The target is a DinB family protein from Paenibacillus.

Target sequence: MKKTIISQMLSSLNMLQDAIHNCPNELWDHQEHENKYWHIVYHALFFTHLYLGPNANEFPKWKKARNEYQFMGPVPWPPHHTPKIDEKYSKEDLNEYLELIRQEVPIRINQDDLDANSGFDWLPFSRMELHLHSIRHIQHHTGQLIERLRNFGIKRNRWIIN

Starting nanobody binder, numbered sequentially along the chain: QVQLVESGGGLVQAGDSLRVSCAGSGFKFRGYYLGWFRQAPGKEREFVASITPSGETYYADSVRGRFTISRDNAESMMYLQMNSLKPEDTAVYYCAAEWSLIDGGGPRGYKQYWGQGTQVTVSS

In silico complex, binder last:
Amino acid sequence: MKKTIISQMLSSLNMLQDAIHNCPNELWDHQEHENKYWHIVYHALFFTHLYLGPNANEFPKWKKARNEYQFMGPVPWPPHHTPKIDEKYSKEDLNEYLELIRQEVPIRINQDDLDANSGFDWLPFSRMELHLHSIRHIQHHTGQLIERLRNFGIKRNRWIIN
Amino acid sequence: QVQLVESGGGLVQAGDSLRVSCAGSGFKFRGYYLGWFRQAPGKEREFVASITPSGETYYADSVRGRFTISRDNAESMMYLQMNSLKPEDTAVYYCAAEWSLIDGGGPRGYKQYWGQGTQVTVSS
């Protein structure tokens, strides 16, 4: 089971990495949508990184993490202010973050007790379901990015089996 | 287990000041959004004030300039200083907390952890 989860999570991260690589510079920071391309990439990486850890309280944030940048909309706490998302992350920054996460995937999942509680109060299920949830989350946002690439005329993203 | 306990409520006269407190246990305040809410008899619970993990503060229009929220992460305490109290401030005051790393797509926003409430009564 752990080997299967690792395989699918790494495949999902590789598809996200292709979306970073294939994005033209003019689309990366383009203000057509509320959430910029790079911002969706960061959001997906942040939560993948978070869910590899044992719980929210002991999360070792990425050294380049910025306050509230993980939110793609109003903060889910009243009065639901809009985060100040100003300075972009470069492709190099986010590829660096992805590689950090990639290296952690086999280490963290091999150490996991898949039958234990997720460690996140808002995710009331096992660590096994947490990792399936995380894979789904990566693929959900990668799909958003691929659709933007296709609308820009770019069709070279790959489906990665493993 | 996560617990929040309010204290400092009571009966005061219009124009008085009062400070209510919220003590947290079973978790570290540092990573949480914190807030005060109130419920008057026969009304829905309403937002009063909130404070982010980084210390930014937000207030309902009805209390702006009169109320001040603050936090002490080291002592796991949150405070609401209420000045120039009015009879319409009479309510049960609740403290609440939500973890700041929650993915923003869920319906479990500000309702994650709640105290039992403390009564504040402002007589004219």
């Amino acid at each position: 089971m752990k080997k299967t989860i690792i395989s699918q999570m790494l495949s999902s991260l590789n598809m996200l990495q292709d979306a970073i690589h294939n994005c033209p510079n003019e689309l990366w920071d383009h203000q057509e949508h509320e959430n910029k391309y790079w911002h969706i990439v960061y959001h997906a990486l942040f939560f993948t990184h978070l869910y590899l850890g044992p719980n929210a309280n002991e999360f070792p944030k990425w050294k380049k993490a910025r306050n509230e940048y993980q939110f793609m909309g109003p903060v889910p706490w009243p009065p639901h202010h809009t985060p100040k998302i100003d300075e972009k992350y470069s492709k190099e920054d986010l590829n660096e973050y992805l590689e950090l996460i990639r290296q952690e995937v086999p280490i963290r999942i091999n150490q996991d007790d898949l039958d234990a509680n997720s460690g996140f109060d808002w995710l009331p299920f096992s660590r096994m379901e947490l990792h399936l949830h995380s894979i789904r989350h990566i693929q959900h946002h990668t799909g958003q990015l691929i659709e933007r690439l296709r609308n820009f005329g770019i069709k070279r993203n790959r489906w990665i089996i493993n | 287990q996560v617990q929040l306990v309010e204290s400092g409520g009571g009966l005061v006269q219009a124009g008085d000041s009062l400070r209510v407190s919220c003590a947290g246990s079973g978790f570290k305040f540092r990573g949480y959004y914190l807030g005060w809410f109130r419920q008057a008899p026969g009304k829905e619970r309403e937002f009063v004030a909130s404070i982010t993990p980084s210390g930014e503060t937000y207030y309902a229009d009805s209390v702006r300039g009169r109320f001040t929220i603050s936090r002490d992460n080291a002592e796991s305490m949150m405070y609401l200083q209420m000045n120039s109290l009015k009879p319409e401030d009479t309510a049960v005051y609740y403290c609440a907390a939500e973890w700041s790393l929650i993915d923003g797509g869920g319906p479990r926003g500000y309702k994650q952890y709640w105290g039992q409430g403390t009564q504040v009564t402002v007589s004219s």

Every structure and outcome here reflects how a computer model sees the interface, and none is a laboratory measurement.

Q: The starting binder is the first template, the best design so far. Its Y33, in CDR1, hydrogen-bonds to target E68 and rests against F71, V75 and W77, while its A96, in CDR3, also touches W77. What does Y33->M + A96->Y do?

A: The variant underperforms in silico, and the model cannot place it on the target with confidence. Methionine lacks tyrosine's ring and hydroxyl, and a tyrosine at 96 may crowd target W77. Either mutation could be responsible.

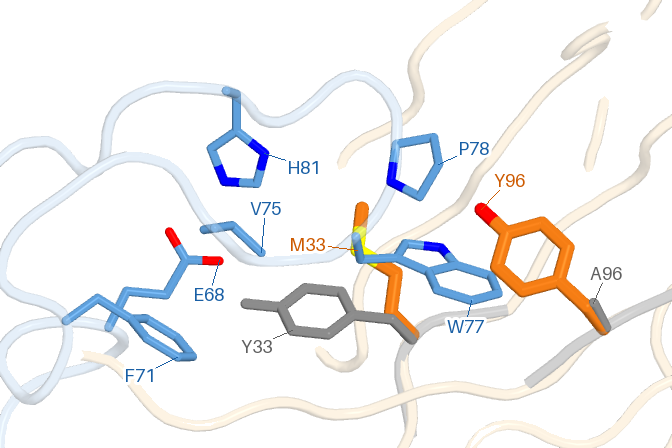
Y33->M + A96->Y is laid onto the template's pose near target E68, F71, V75 and W77, with old side chains gray, new ones orange and target residues blue. Dashes in these pictures mark polar contacts in a single prediction; the text follows the consensus of the predictions, so the two can differ.

Q: Binder W99, in CDR3, lies against target A56 and W122. How does W99->N fare?

A: It brings a large predicted gain and becomes the template. N99 keeps the contact with target W122, while binder L101 now reaches target A56 and binder K28 meets target N57. The bulky tryptophan may have kept neighboring residues from settling onto the target.

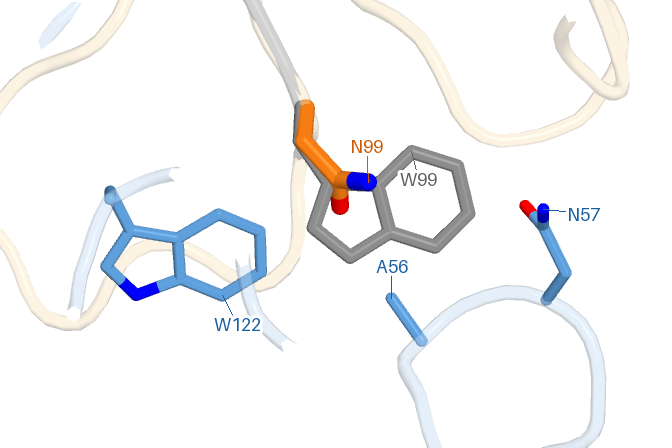
W99->N is shown with target A56, N57 and W122.

Q: Binder E98, in CDR3, sits against target W77. What follows from E98->I?

A: The modelled interface deteriorates, so E98 stays. Isoleucine still touches W77, but the hydrogen bond from the backbone of binder L34 to that tryptophan disappears. A hydrophobic residue might seem a natural partner for an aromatic ring, yet its branched shape may disturb how W77 is seated.

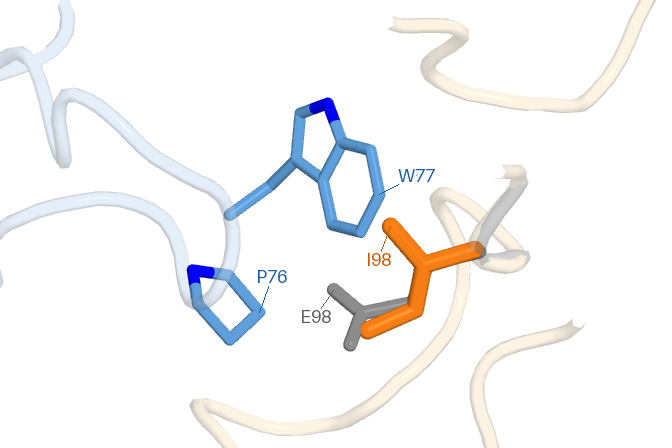
E98->I is shown beside target P76 and W77.

Q: Binder S50, in CDR2, hydrogen-bonds to the backbone of target P78. Binder D103, in CDR3, touches target F47 and hydrogen-bonds to H137. What is the effect of S50->F + D103->T?

A: The variant comes out far behind in the prediction, with no reliable pose. Phenylalanine cannot make serine's hydrogen bond and needs much more room, while threonine removes aspartate's charge. Both are plausible causes, and this variant cannot separate them.

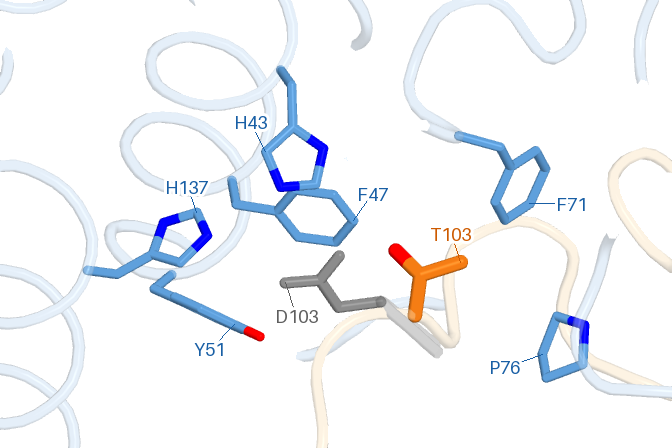
D103->T is shown among target H43, F47, Y51 and H137.

Q: What happens with S50->M alone, at the binder serine that bonds to the backbone of target P78?

A: It is predicted to diminish binding. Methionine makes contact with target W77 and P79, but the bond to P78 is gone, as is the one from binder L34 to W77. Together with the phenylalanine variant, this suggests that position 50 suits a small hydrogen-bonding side chain.

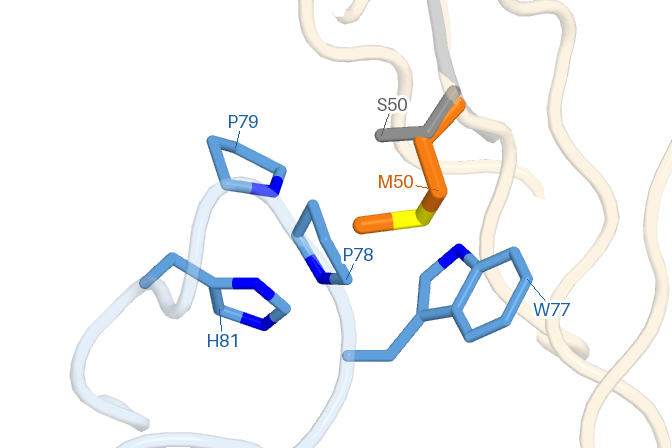
S50->M is shown with target W77, P78, P79 and H81.

Q: Binder Y58, in CDR2, leans on target P79 and H81. How does Y58->W compare with the template?

A: The prediction is essentially unchanged, and the template keeps Y58. Tryptophan meets the same target residues, so its larger ring seems to fit without adding anything useful.

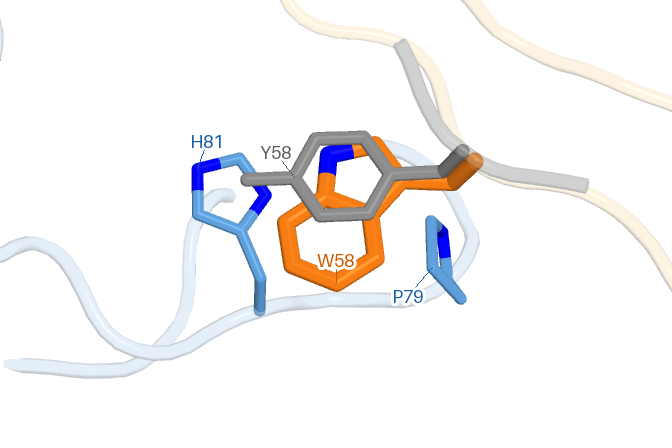
Y58->W is shown against target P79 and H81.

Q: In CDR3, the backbone of binder S100 hydrogen-bonds to target Q70, and binder K111 rests on target W122. What comes of S100->N + K111->I?

A: The result is a large predicted loss. N100 keeps the backbone bond and adds target F71, while I111 touches target W77 instead of W122. Binder Y32 gains a hydrogen bond to target N57, and binder Y110 reaches W122. However, binder Y33 trades target F71 and V75 for H81, and binder L34 loses its bond to W77. The hold on the W77 loop appears disturbed, though neither mutation can be singled out.

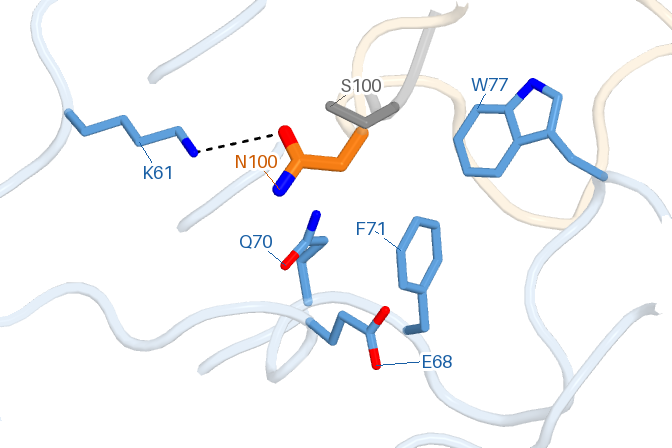
S100->N is shown near target E68, Q70, F71 and W77.

Q: Also in CDR3, binder G106 has no consistent contact with the target, and binder Q112 touches target W77. What does G106->V + Q112->P do?

A: This variant outperforms the template in silico and replaces it. V106 only grazes target W122, and P112 stays against W77. Binder P107 gains target P124 and binder Y110 gains W122, while binder K111 leaves W122 and binder D103 loses its bond to target H137. Removing a glycine and adding a proline both restrict the backbone, which may hold CDR3 in a favorable shape. Their separate contributions are unknown.

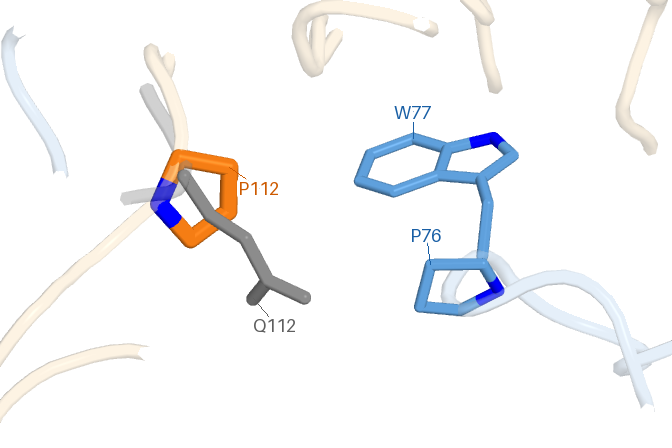
Q112->P is shown beside target P76 and W77.

Q: Binder L101, in CDR3, nestles among target F46, L50, A56, F59 and W122, and its neighbor I102 touches W122. How does L101->W + I102->F fare?

A: It underperforms in the prediction and is dropped. Both new residues keep the old partners, with W101 adding target K61 and F102 adding target P76. Binder D103 also regains its bond to target H137, but binder P107 loses target P124. The added contacts do not explain the decline, although the two large rings may push part of CDR3 out of position.

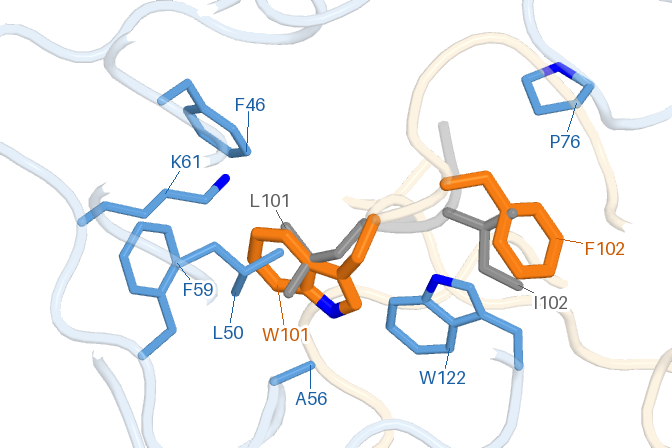
L101->W + I102->F is shown with target F46, L50, A56, F59, K61, P76 and W122.

Q: Returning to binder Y58 and its contact with target P79 and H81, what is the effect of Y58->F?

A: The variant comes out level in the prediction, so Y58 remains. Phenylalanine keeps the same partners without a hydroxyl. With the tryptophan result, this suggests that any of these aromatic rings can serve here.

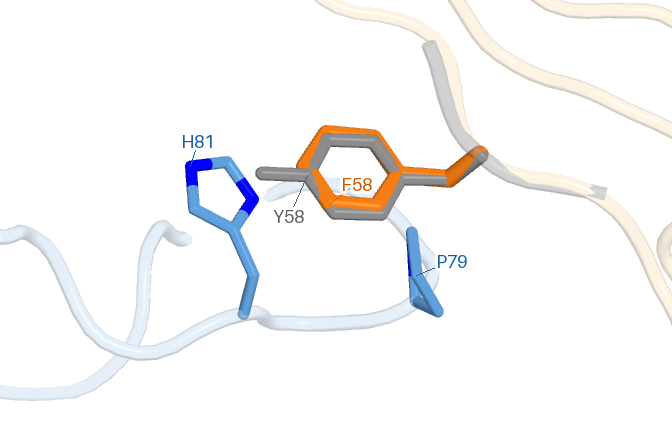
Y58->F is shown against target P79 and H81.

Q: Binder E56, in CDR2, sits close to target E68, which is also negatively charged. What follows from E56->A?

A: The modelled interface is about as good as before, and the mutation is not carried forward. The alanine makes no lasting contact with the target. Any repulsion between the glutamates was probably weak, perhaps screened by water.

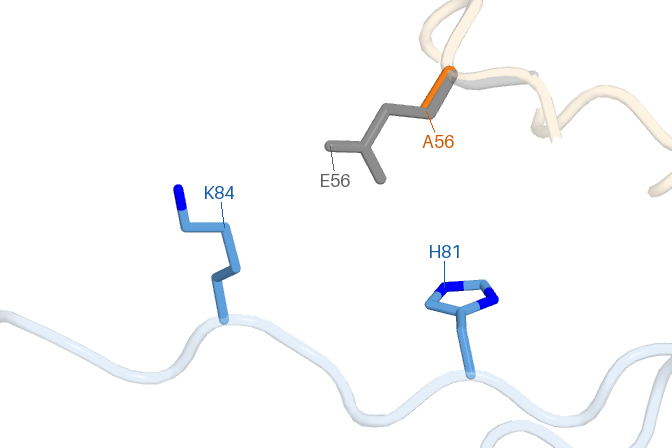
E56->A is shown with target H81 and K84.

Q: What does L101->A do, at the binder leucine surrounded by target F46, L50, A56, F59 and W122?

A: It gives a predicted loss. Of those partners, alanine reaches only L50, and a new hydrogen bond from binder Y32 to target N57 does not make up the difference. A methyl group is probably too small to fill this hydrophobic pocket.

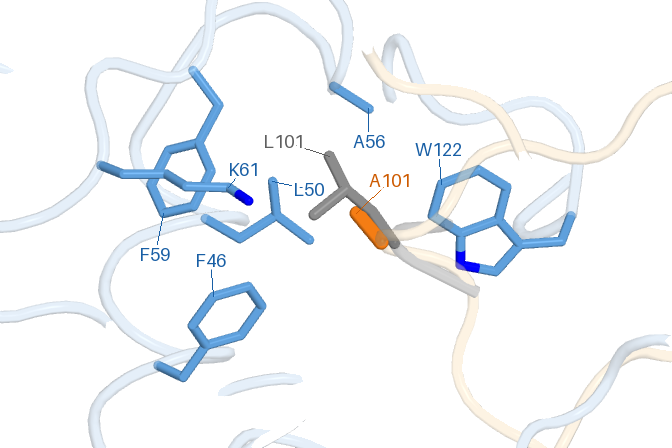
L101->A is shown among target F46, L50, A56, F59 and W122.

Q: Binder K28, in CDR1, lies against target N57 and hydrogen-bonds to its backbone. How does K28->L compare?

A: Predicted binding hardly moves, and the template retains K28. Leucine still touches N57 but gives up the hydrogen bond, which suggests that the bond contributes little.

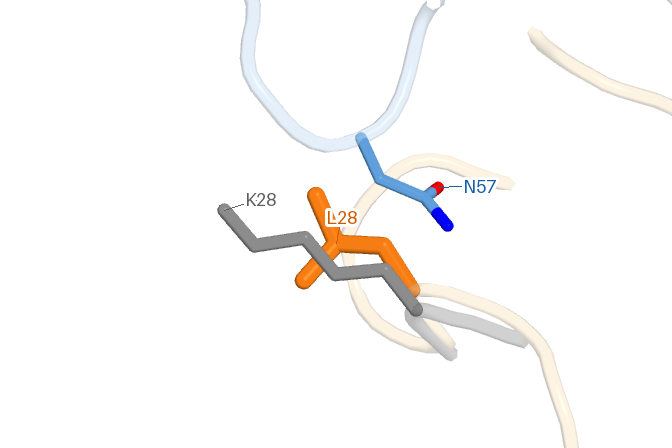
K28->L is shown beside target N57.

Q: Binder S100 bonds through its backbone to target Q70, and binder L101 occupies the pocket of target F46, L50, A56, F59 and W122. What comes of S100->Q + L101->Y?

A: The modelled interface improves, and this variant becomes the template. Q100 preserves the backbone bond, and Y101 has the same partners as leucine, so the contacts alone do not explain the gain. Tyrosine may fill this partly aromatic pocket more snugly than leucine without tryptophan's bulk, but glutamine could also be responsible.

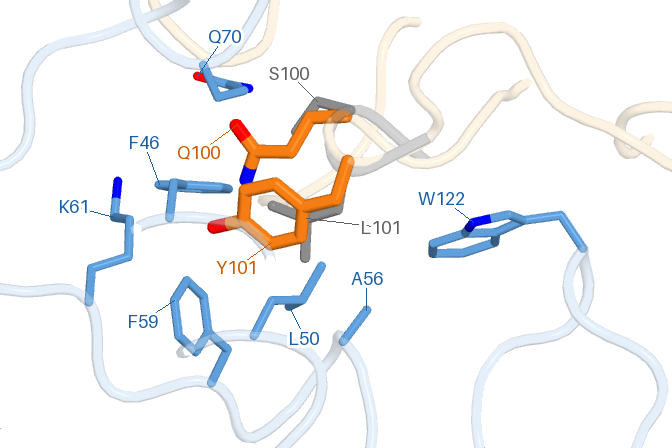
S100->Q + L101->Y is shown with target F46, L50, A56, F59, Q70 and W122.

Q: Binder I102, in CDR3, rests on target W122. What is the effect of I102->T?

A: The variant falls behind in silico, so I102 is kept. Threonine still touches W122, but binder K28 loses its bond to target N57, and binder Y110 loses contact with target D121. A smaller, more polar side chain probably covers the tryptophan less well and may let CDR3 shift.

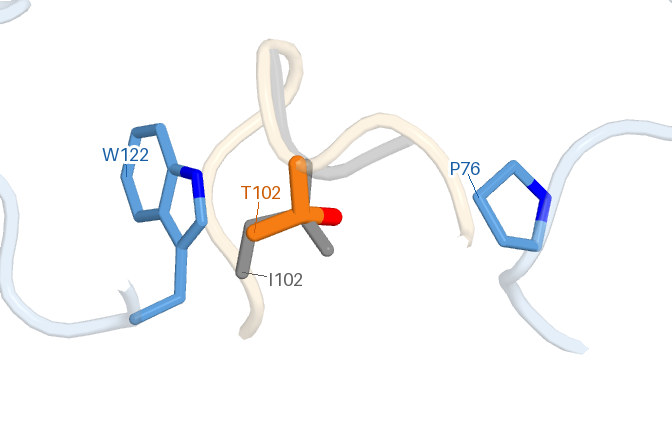
I102->T is shown near target P76 and W122.

The best design overall carries W99->N + S100->Q + L101->Y + G106->V + Q112->P, all in CDR3. It comes out far ahead of the starting binder in the prediction, and its interface is modelled with confidence.

Final binder sequence: QVQLVESGGGLVQAGDSLRVSCAGSGFKFRGYYLGWFRQAPGKEREFVASITPSGETYYADSVRGRFTISRDNAESMMYLQMNSLKPEDTAVYYCAAENQYIDGGVPRGYKPYWGQGTQVTVSS

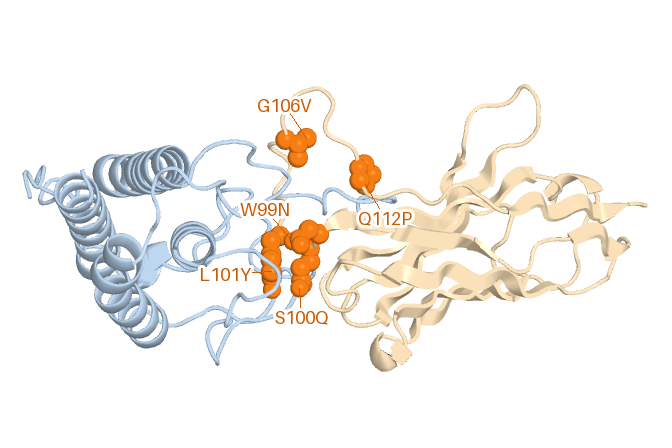
The whole final complex is shown with the target pale blue, the binder pale orange and the side chains that differ from the start as orange spheres.

The predictions favor a binder that holds two regions of this target. One is the loop around target W77, P78 and P79, met by binder Y33, L34, F37, F47, S50, Y58, A96, E98 and P112. The favored pattern there is a small hydrogen-bonding residue at 50, an aromatic ring at 58, glutamate rather than isoleucine at 98, and an intact bond from the L34 backbone to W77. Y33 and A96 are best left in place, though they were only changed together.

The other region is the hydrophobic pocket of target F46, L50, A56 and F59, with W122 alongside. Here the predictions favor a sizeable leucine or tyrosine at binder position 101, isoleucine at 102, and compact asparagine rather than tryptophan at 99. Glutamine at 100 is favored in combination with Y101, as is the pairing of V106 with P112, which may stiffen CDR3.

The predictions argue against emptying the pocket at 101, enlarging 50, making 102 small and polar, placing large rings at both 101 and 102, or pairing N100 with I111. Removing the charge at binder position 28 or 56 makes little difference, and extra contacts alone do not signal a better modelled interface.